User: The target is a DUF2577 domain-containing protein from Bacillales.
Target sequence: MKPNLNQGAGALLQVIREEVQRQLTGGRRKREPRQHVLGTIDAAYANDGSRPSVVIDGDPSPIGPFPYLSHYEPSAGDRVLLAKSGNKYVVTGKIV
Starting minibinder: SAHRRLVAQAALLIVLAAREFSKNDFSIIEQKRLMRRITRRAFPGLSDRQVEGVANIHIEYVQGGATERALARATRKLERLLQ

Co-folded model of the target and the binder:
């Protein structure tokens, strides 16, 4: 399907707003934020103390970067628990 | 060219989505999931790999502060992704 520059911004914005509205309407019943989510530290993480990306369970690819608690030392492939604070998530540590 | 137009439209999608998502205080997890759906609808000819790539570039753009520099980086990545 070819893009149409005459409808570019308006057409794109309409799609965005429809999907946002669907999320708000459908998600109000389900928007109780998950306080805890599970994930896996990105296999490509450099183990260098930087904030890691995490593959959240149910998603196919890494997302991030995420802060982590100061006593945790992130390592590629670690199974981790992320805790929600406000609208952000913090890696709390490794699950064994 | 069709490639340049597609890259420009994908970059515009990211900018517009970031603005709309900010209004609703969506987490980056929510934004990635929304962005997959939005990209699929806006550009139905993209492969699954390309849709995922646009969503990832959107997250990098937002995490980079949604600045002019972050947009330039996102655009370069879109150029490679959407070949």

Expert: All structures and binding effects here are computed predictions, not experimental findings.

User: Is predicted binding stronger or weaker with the binder edit E52Q?

Expert: Neither; it is about equal, so the starting design remains the reference, the best so far. In the binder's third helix, Gln52 keeps Glu52's hydrogen bond to target Ser61 but no longer touches target Pro60. The negative charge appears dispensable.

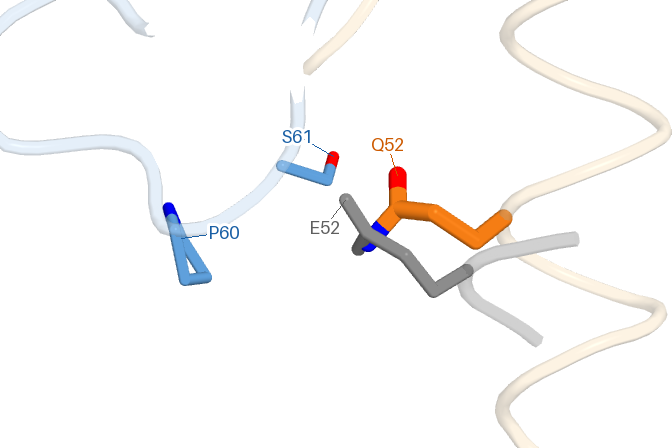
E52Q beside target Pro60 and Ser61, with the old side chain gray, the new one orange and target residues blue. The close-ups each come from a single predicted structure, whose polar contacts are dashed; the discussion ignores those that don't recur across predictions.

User: Is it correct to say that K32R outperforms the reference?

Expert: Yes, it is predicted to bind better and becomes the reference. In the binder's second helix, Lys32 hydrogen-bonds to target Ser61 and rests against Ile63. Arginine keeps these contacts, adding a salt bridge to target Asp59 and a hydrogen bond to the backbone of Pro62. Its broad guanidinium group probably engages more of this loop at once.

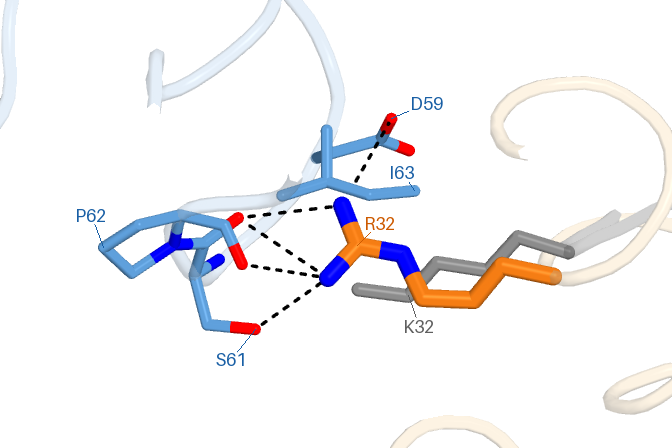
K32R with target Asp59, Ser61, Pro62 and Ile63.

User: Which direction does affinity move with E52D?

Expert: Downward, in the prediction. Binder Asp52 loses the hydrogen bond to target Ser61 and finds no lasting replacement. Since glutamine is tolerated and aspartate is one carbon shorter, reach seems to matter more than charge.

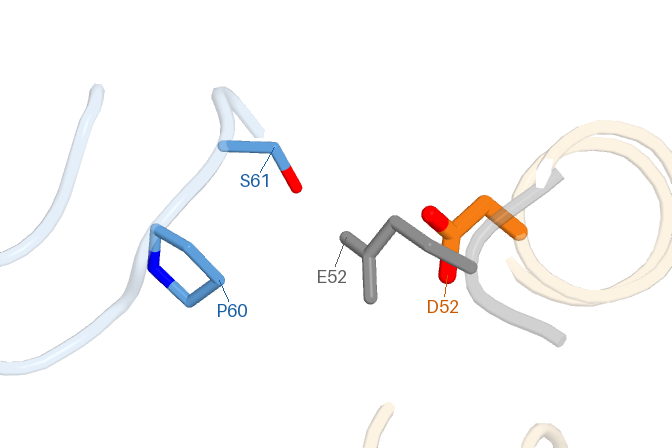
E52D near target Pro60 and Ser61.

User: I need a binder at least as good as the reference. Does F21M with N24Y clear that bar?

Expert: Yes, it matches the reference in predicted binding, without replacing it. In the binder's first helix, Met21 only grazes target Val20, which Phe21 lies against. Tyr24 settles onto target Val20 and Leu24, which Asn24 hardly reaches. The loss and gain may offset each other.

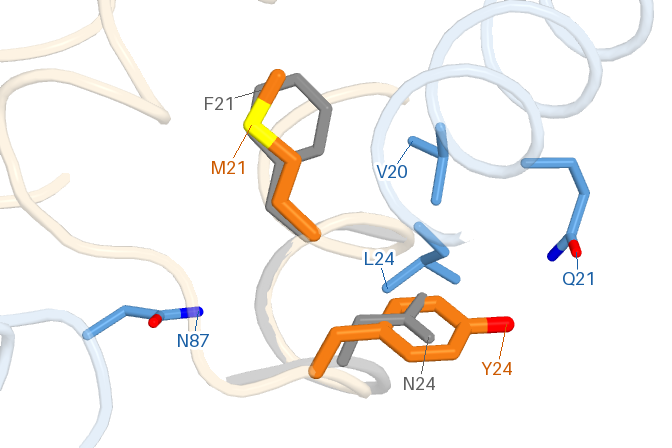
F21M and N24Y near target Val20 and Leu24, with the old binder overlaid on the new pose.

User: Does L12F strengthen the binder's hold?

Expert: No, modelled binding stays roughly where it was, and the edit is not kept. Binder Leu12, in the first helix, contacts target Ala9 and Leu12, whereas phenylalanine meets only Ala9. The extra bulk seems to offer nothing.

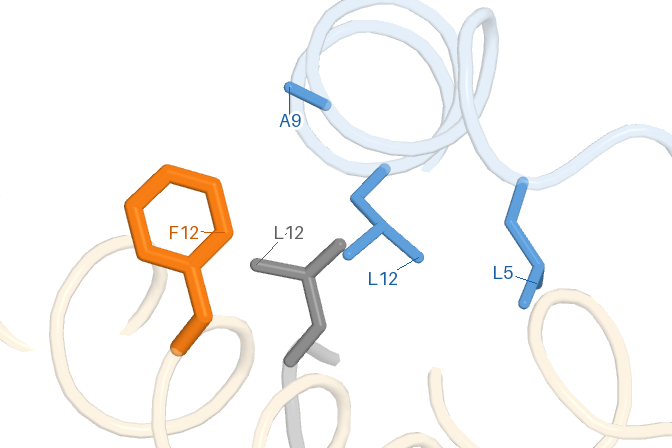
L12F with target Leu5, Ala9 and Leu12.

User: Pick the word for the variant with F26I and L34I: stronger or weaker?

Expert: Weaker, as predicted here. Phe26, in a binder loop, touches target Val20, Gln23 and Leu24, while isoleucine retains only Leu24. Binder position 34, in the second helix, contacts target Glu19 and Gln23 with either side chain. This variant cannot separate the two edits' effects.

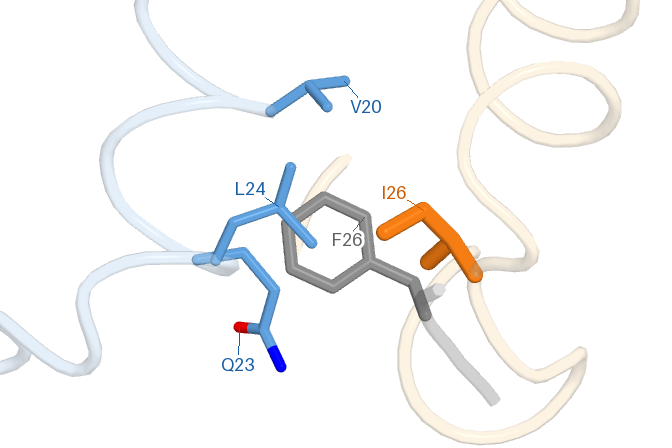
F26I with target Val20, Gln23 and Leu24.

User: Is it correct that I28E outperforms the reference?

Expert: No, it is predicted to underperform. Ile28, in the binder's second helix, nestles against target Ile63, Gly64 and Phe66. Glutamate keeps only Phe66 of these, though it gains hydrogen bonds to the target backbone at Asn87 and Tyr89. Binder Arg32 also loses its salt bridge. A charge probably suits this hydrophobic patch poorly.

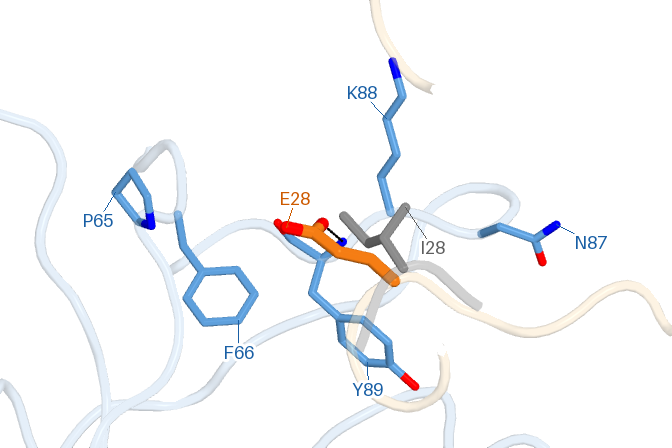
I28E near target Phe66, Asn87 and Tyr89, with the old binder overlaid on the new pose.

User: Which way does affinity move with G45D and T67S together?

Expert: Upward, by prediction, and both edits join the reference. Both sit in binder loops, with no stable target contact before or after. Binder Arg33 gains a hydrogen bond to the backbone of target Asp57, but the contacts do not clearly explain the improvement, and neither edit can be credited alone.

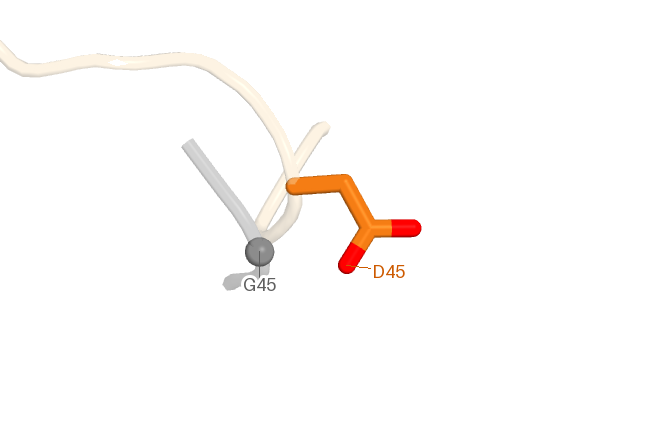
G45D, with no target residue close enough to draw.

User: Is the R32K variant at least as good as the reference?

Expert: No, its computed binding falls short. Lysine still touches target Ser61, Pro62 and Ile63, but gives up the Asp59 salt bridge and the bond to Ser61's backbone. This reversal supports the idea that arginine's wider network matters.

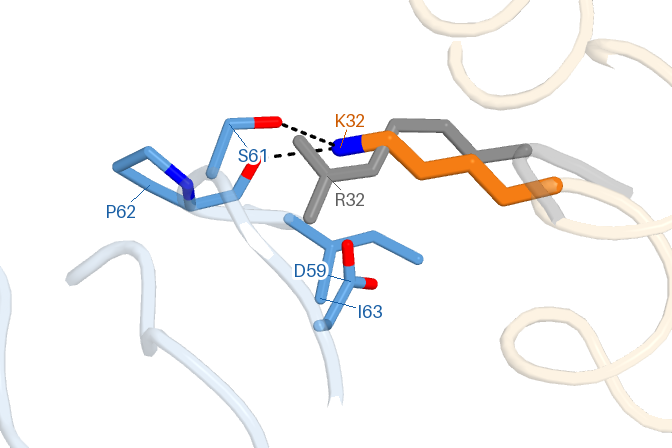
R32K with target Asp59, Ser61, Pro62 and Ile63.

User: Does I29V strengthen the hold on the target?

Expert: No, predicted binding gets weaker. In the binder's second helix, Ile29 reaches target Ile56, Phe66 and Tyr89. Valine keeps only Ile56, and the pose shifts. With one carbon fewer, it likely underfills this hydrophobic site.

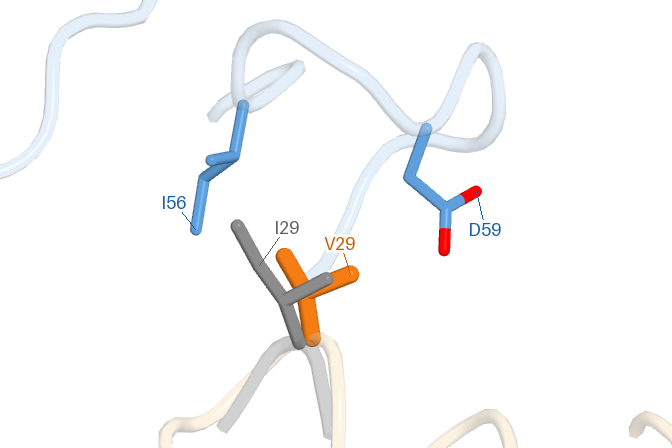
I29V near target Ile56 and Asp59, with the old binder overlaid on the new pose.

User: Stronger or weaker with R36K?

Expert: Weaker, in the model. Arg36, also in the binder's second helix, forms a salt bridge with target Asp59, while lysine makes no persistent contact. Positive charge alone seems insufficient without arginine's reach and shape.

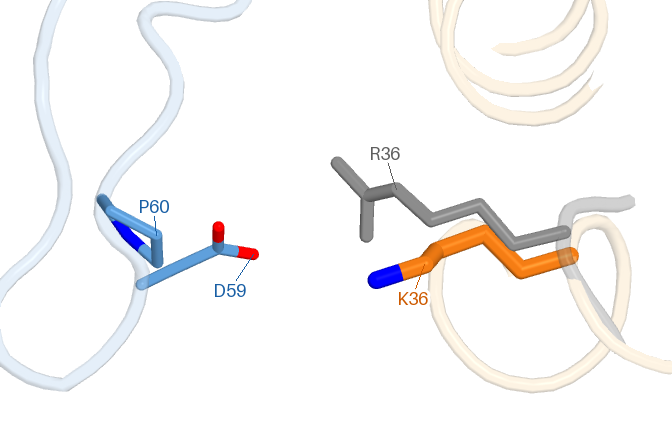
R36K near target Asp59 and Pro60.

User: Is it correct to say that E20L with I29Q outperforms the reference?

Expert: No, it is expected to bind far worse. In the binder's first helix, Leu20 preserves the packing against target Leu13, Ile16 and Arg17 but cannot form glutamate's salt bridge to Arg17. Polar Gln29 on the binder keeps target Ile56 and loses Phe66 and Tyr89, as valine does. Either edit or both could be responsible.

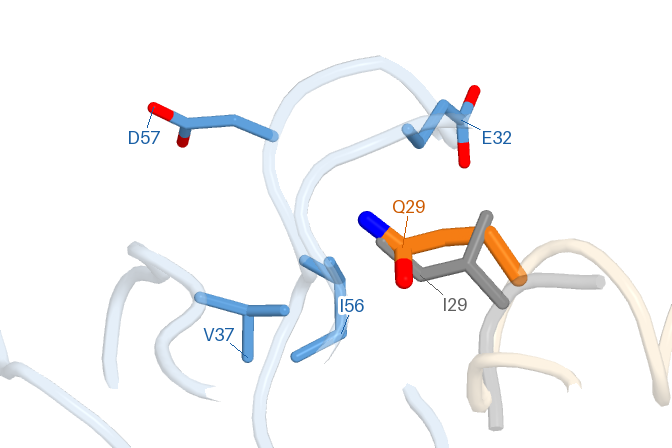
I29Q near target Val37, Ile56 and Asp57, with the old binder overlaid on the new pose.

User: Where does affinity go with R32F?

Expert: Predicted affinity goes down. Phenylalanine still leans on target Ile63 but loses all of arginine's polar links to target Asp59, Ser61 and Pro62. Packing alone apparently cannot replace them.

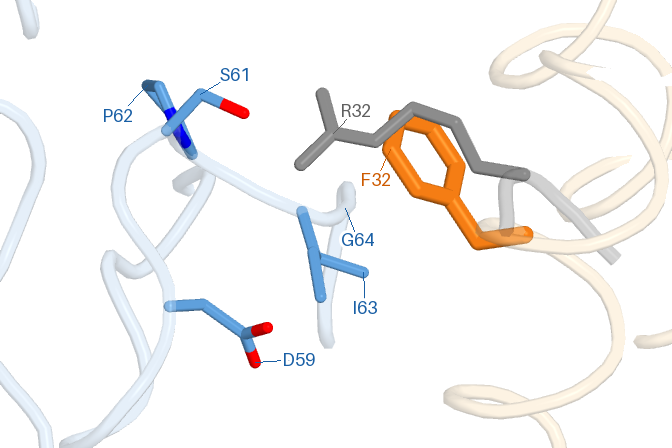
R32F with target Asp59, Ser61, Pro62 and Ile63.

User: I need to match the reference at least. Does F26I alone clear that bar?

Expert: No, its predicted binding falls far short. Binder Ile26 again keeps target Leu24 while losing Val20 and Gln23. Its neighbor, binder Asp25, also loses its contacts with target Asn87. Lost packing or a disturbed binder loop might contribute, but this variant cannot establish either.

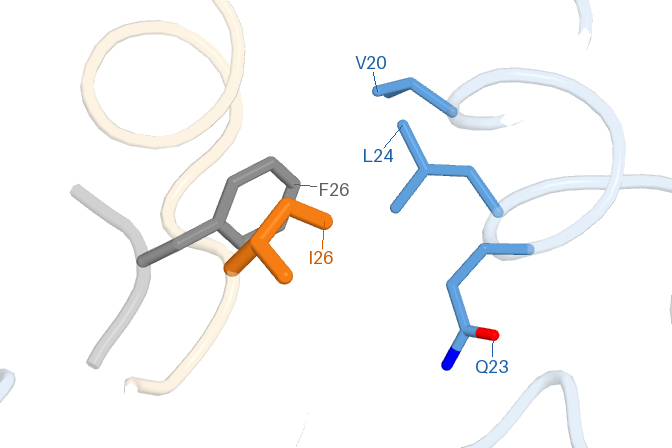
F26I beside target Val20, Gln23 and Leu24.

User: Does F26N strengthen the binder's hold?

Expert: Yes, it strengthens predicted binding and becomes the reference. Binder Asn26 only brushes target Gln23 and Asn87, while binder Asn24 and Leu34 gain contact with target Val20. Losing phenylalanine's packing therefore cannot by itself explain isoleucine's result. Asparagine may allow a loop shape that branched isoleucine resists, preserving the bond from binder Asp25 to target Asn87.

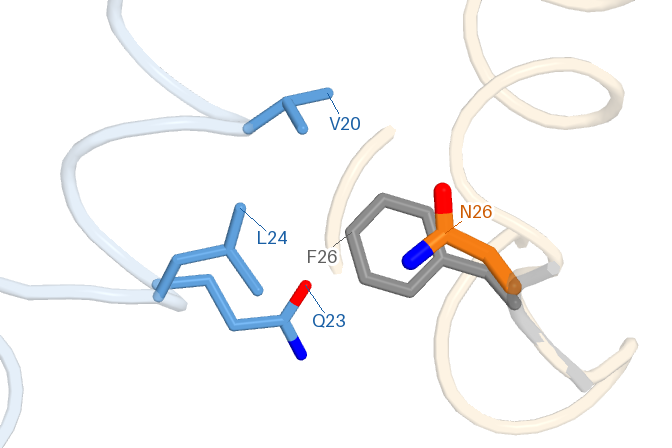
F26N beside target Val20, Gln23 and Leu24.

User: Pick the word for D25Q: stronger or weaker?

Expert: Much weaker, according to the prediction. In the same binder loop, Asp25 sits against target Asn87 and hydrogen-bonds to it, whereas glutamine scarcely makes contact. The short, acidic side chain may fit this loop better. The bond is probably not the whole explanation, since the F21M and N24Y variant trades it for a salt bridge to target Lys84 at no evident cost.

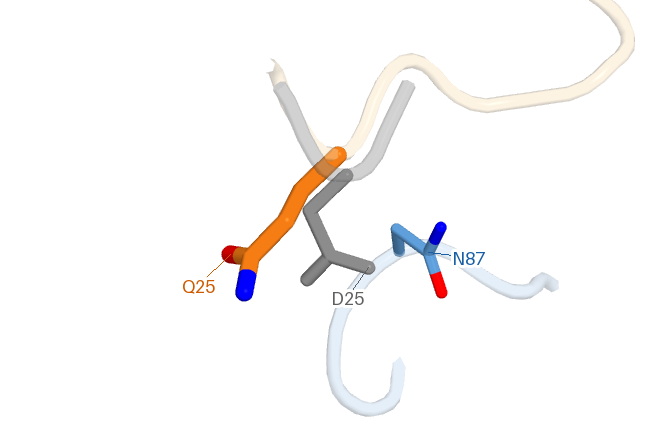
D25Q near target Asn87.

User: Which design is best overall?

Expert: The one carrying F26N, K32R, G45D and T67S. It is predicted to bind far better than the start, with a confidently modelled interface.
Final sequence: SAHRRLVAQAALLIVLAAREFSKNDNSIIEQRRLMRRITRRAFPDLSDRQVEGVANIHIEYVQGGASERALARATRKLERLLQ

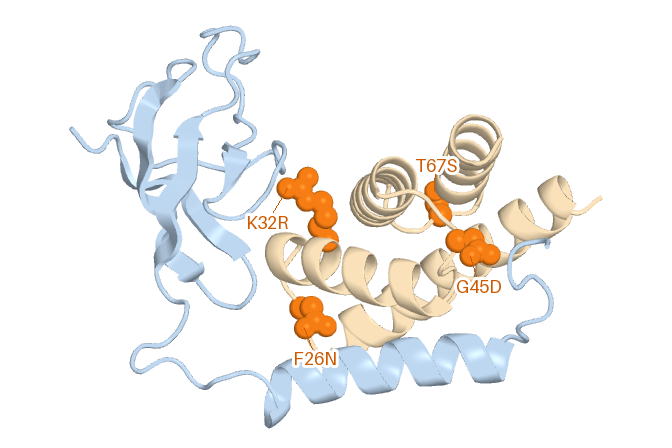
The final complex, with the target pale blue, the binder pale orange and side chains that differ from the start as orange spheres.

User: What does this target want from a binder?

Expert: The predictions favor arginines at binder positions 32 and 36, facing target Asp59, and isoleucines at binder positions 28 and 29, covering target Ile56, Ile63, Phe66 and Tyr89. They also favor Asp25 and Asn26 in the binder's loop, and glutamate or glutamine at position 52 to reach target Ser61. Binder Asp45 and Ser67 are favored together, for unclear reasons.

Along the target's helix, binder Leu12, Leu13, Leu16, Phe21, Leu34 and Ile38 provide a hydrophobic face. Binder Glu20 pairs with target Arg17, and binder Arg37 and Arg41 with target Glu19, though most of these positions are not tested individually.

The predictions disfavor shortening binder residues 29 or 52, replacing the arginines at 32 or 36 even with lysine, and placing glutamate at 28, isoleucine at 26 or glutamine at 25.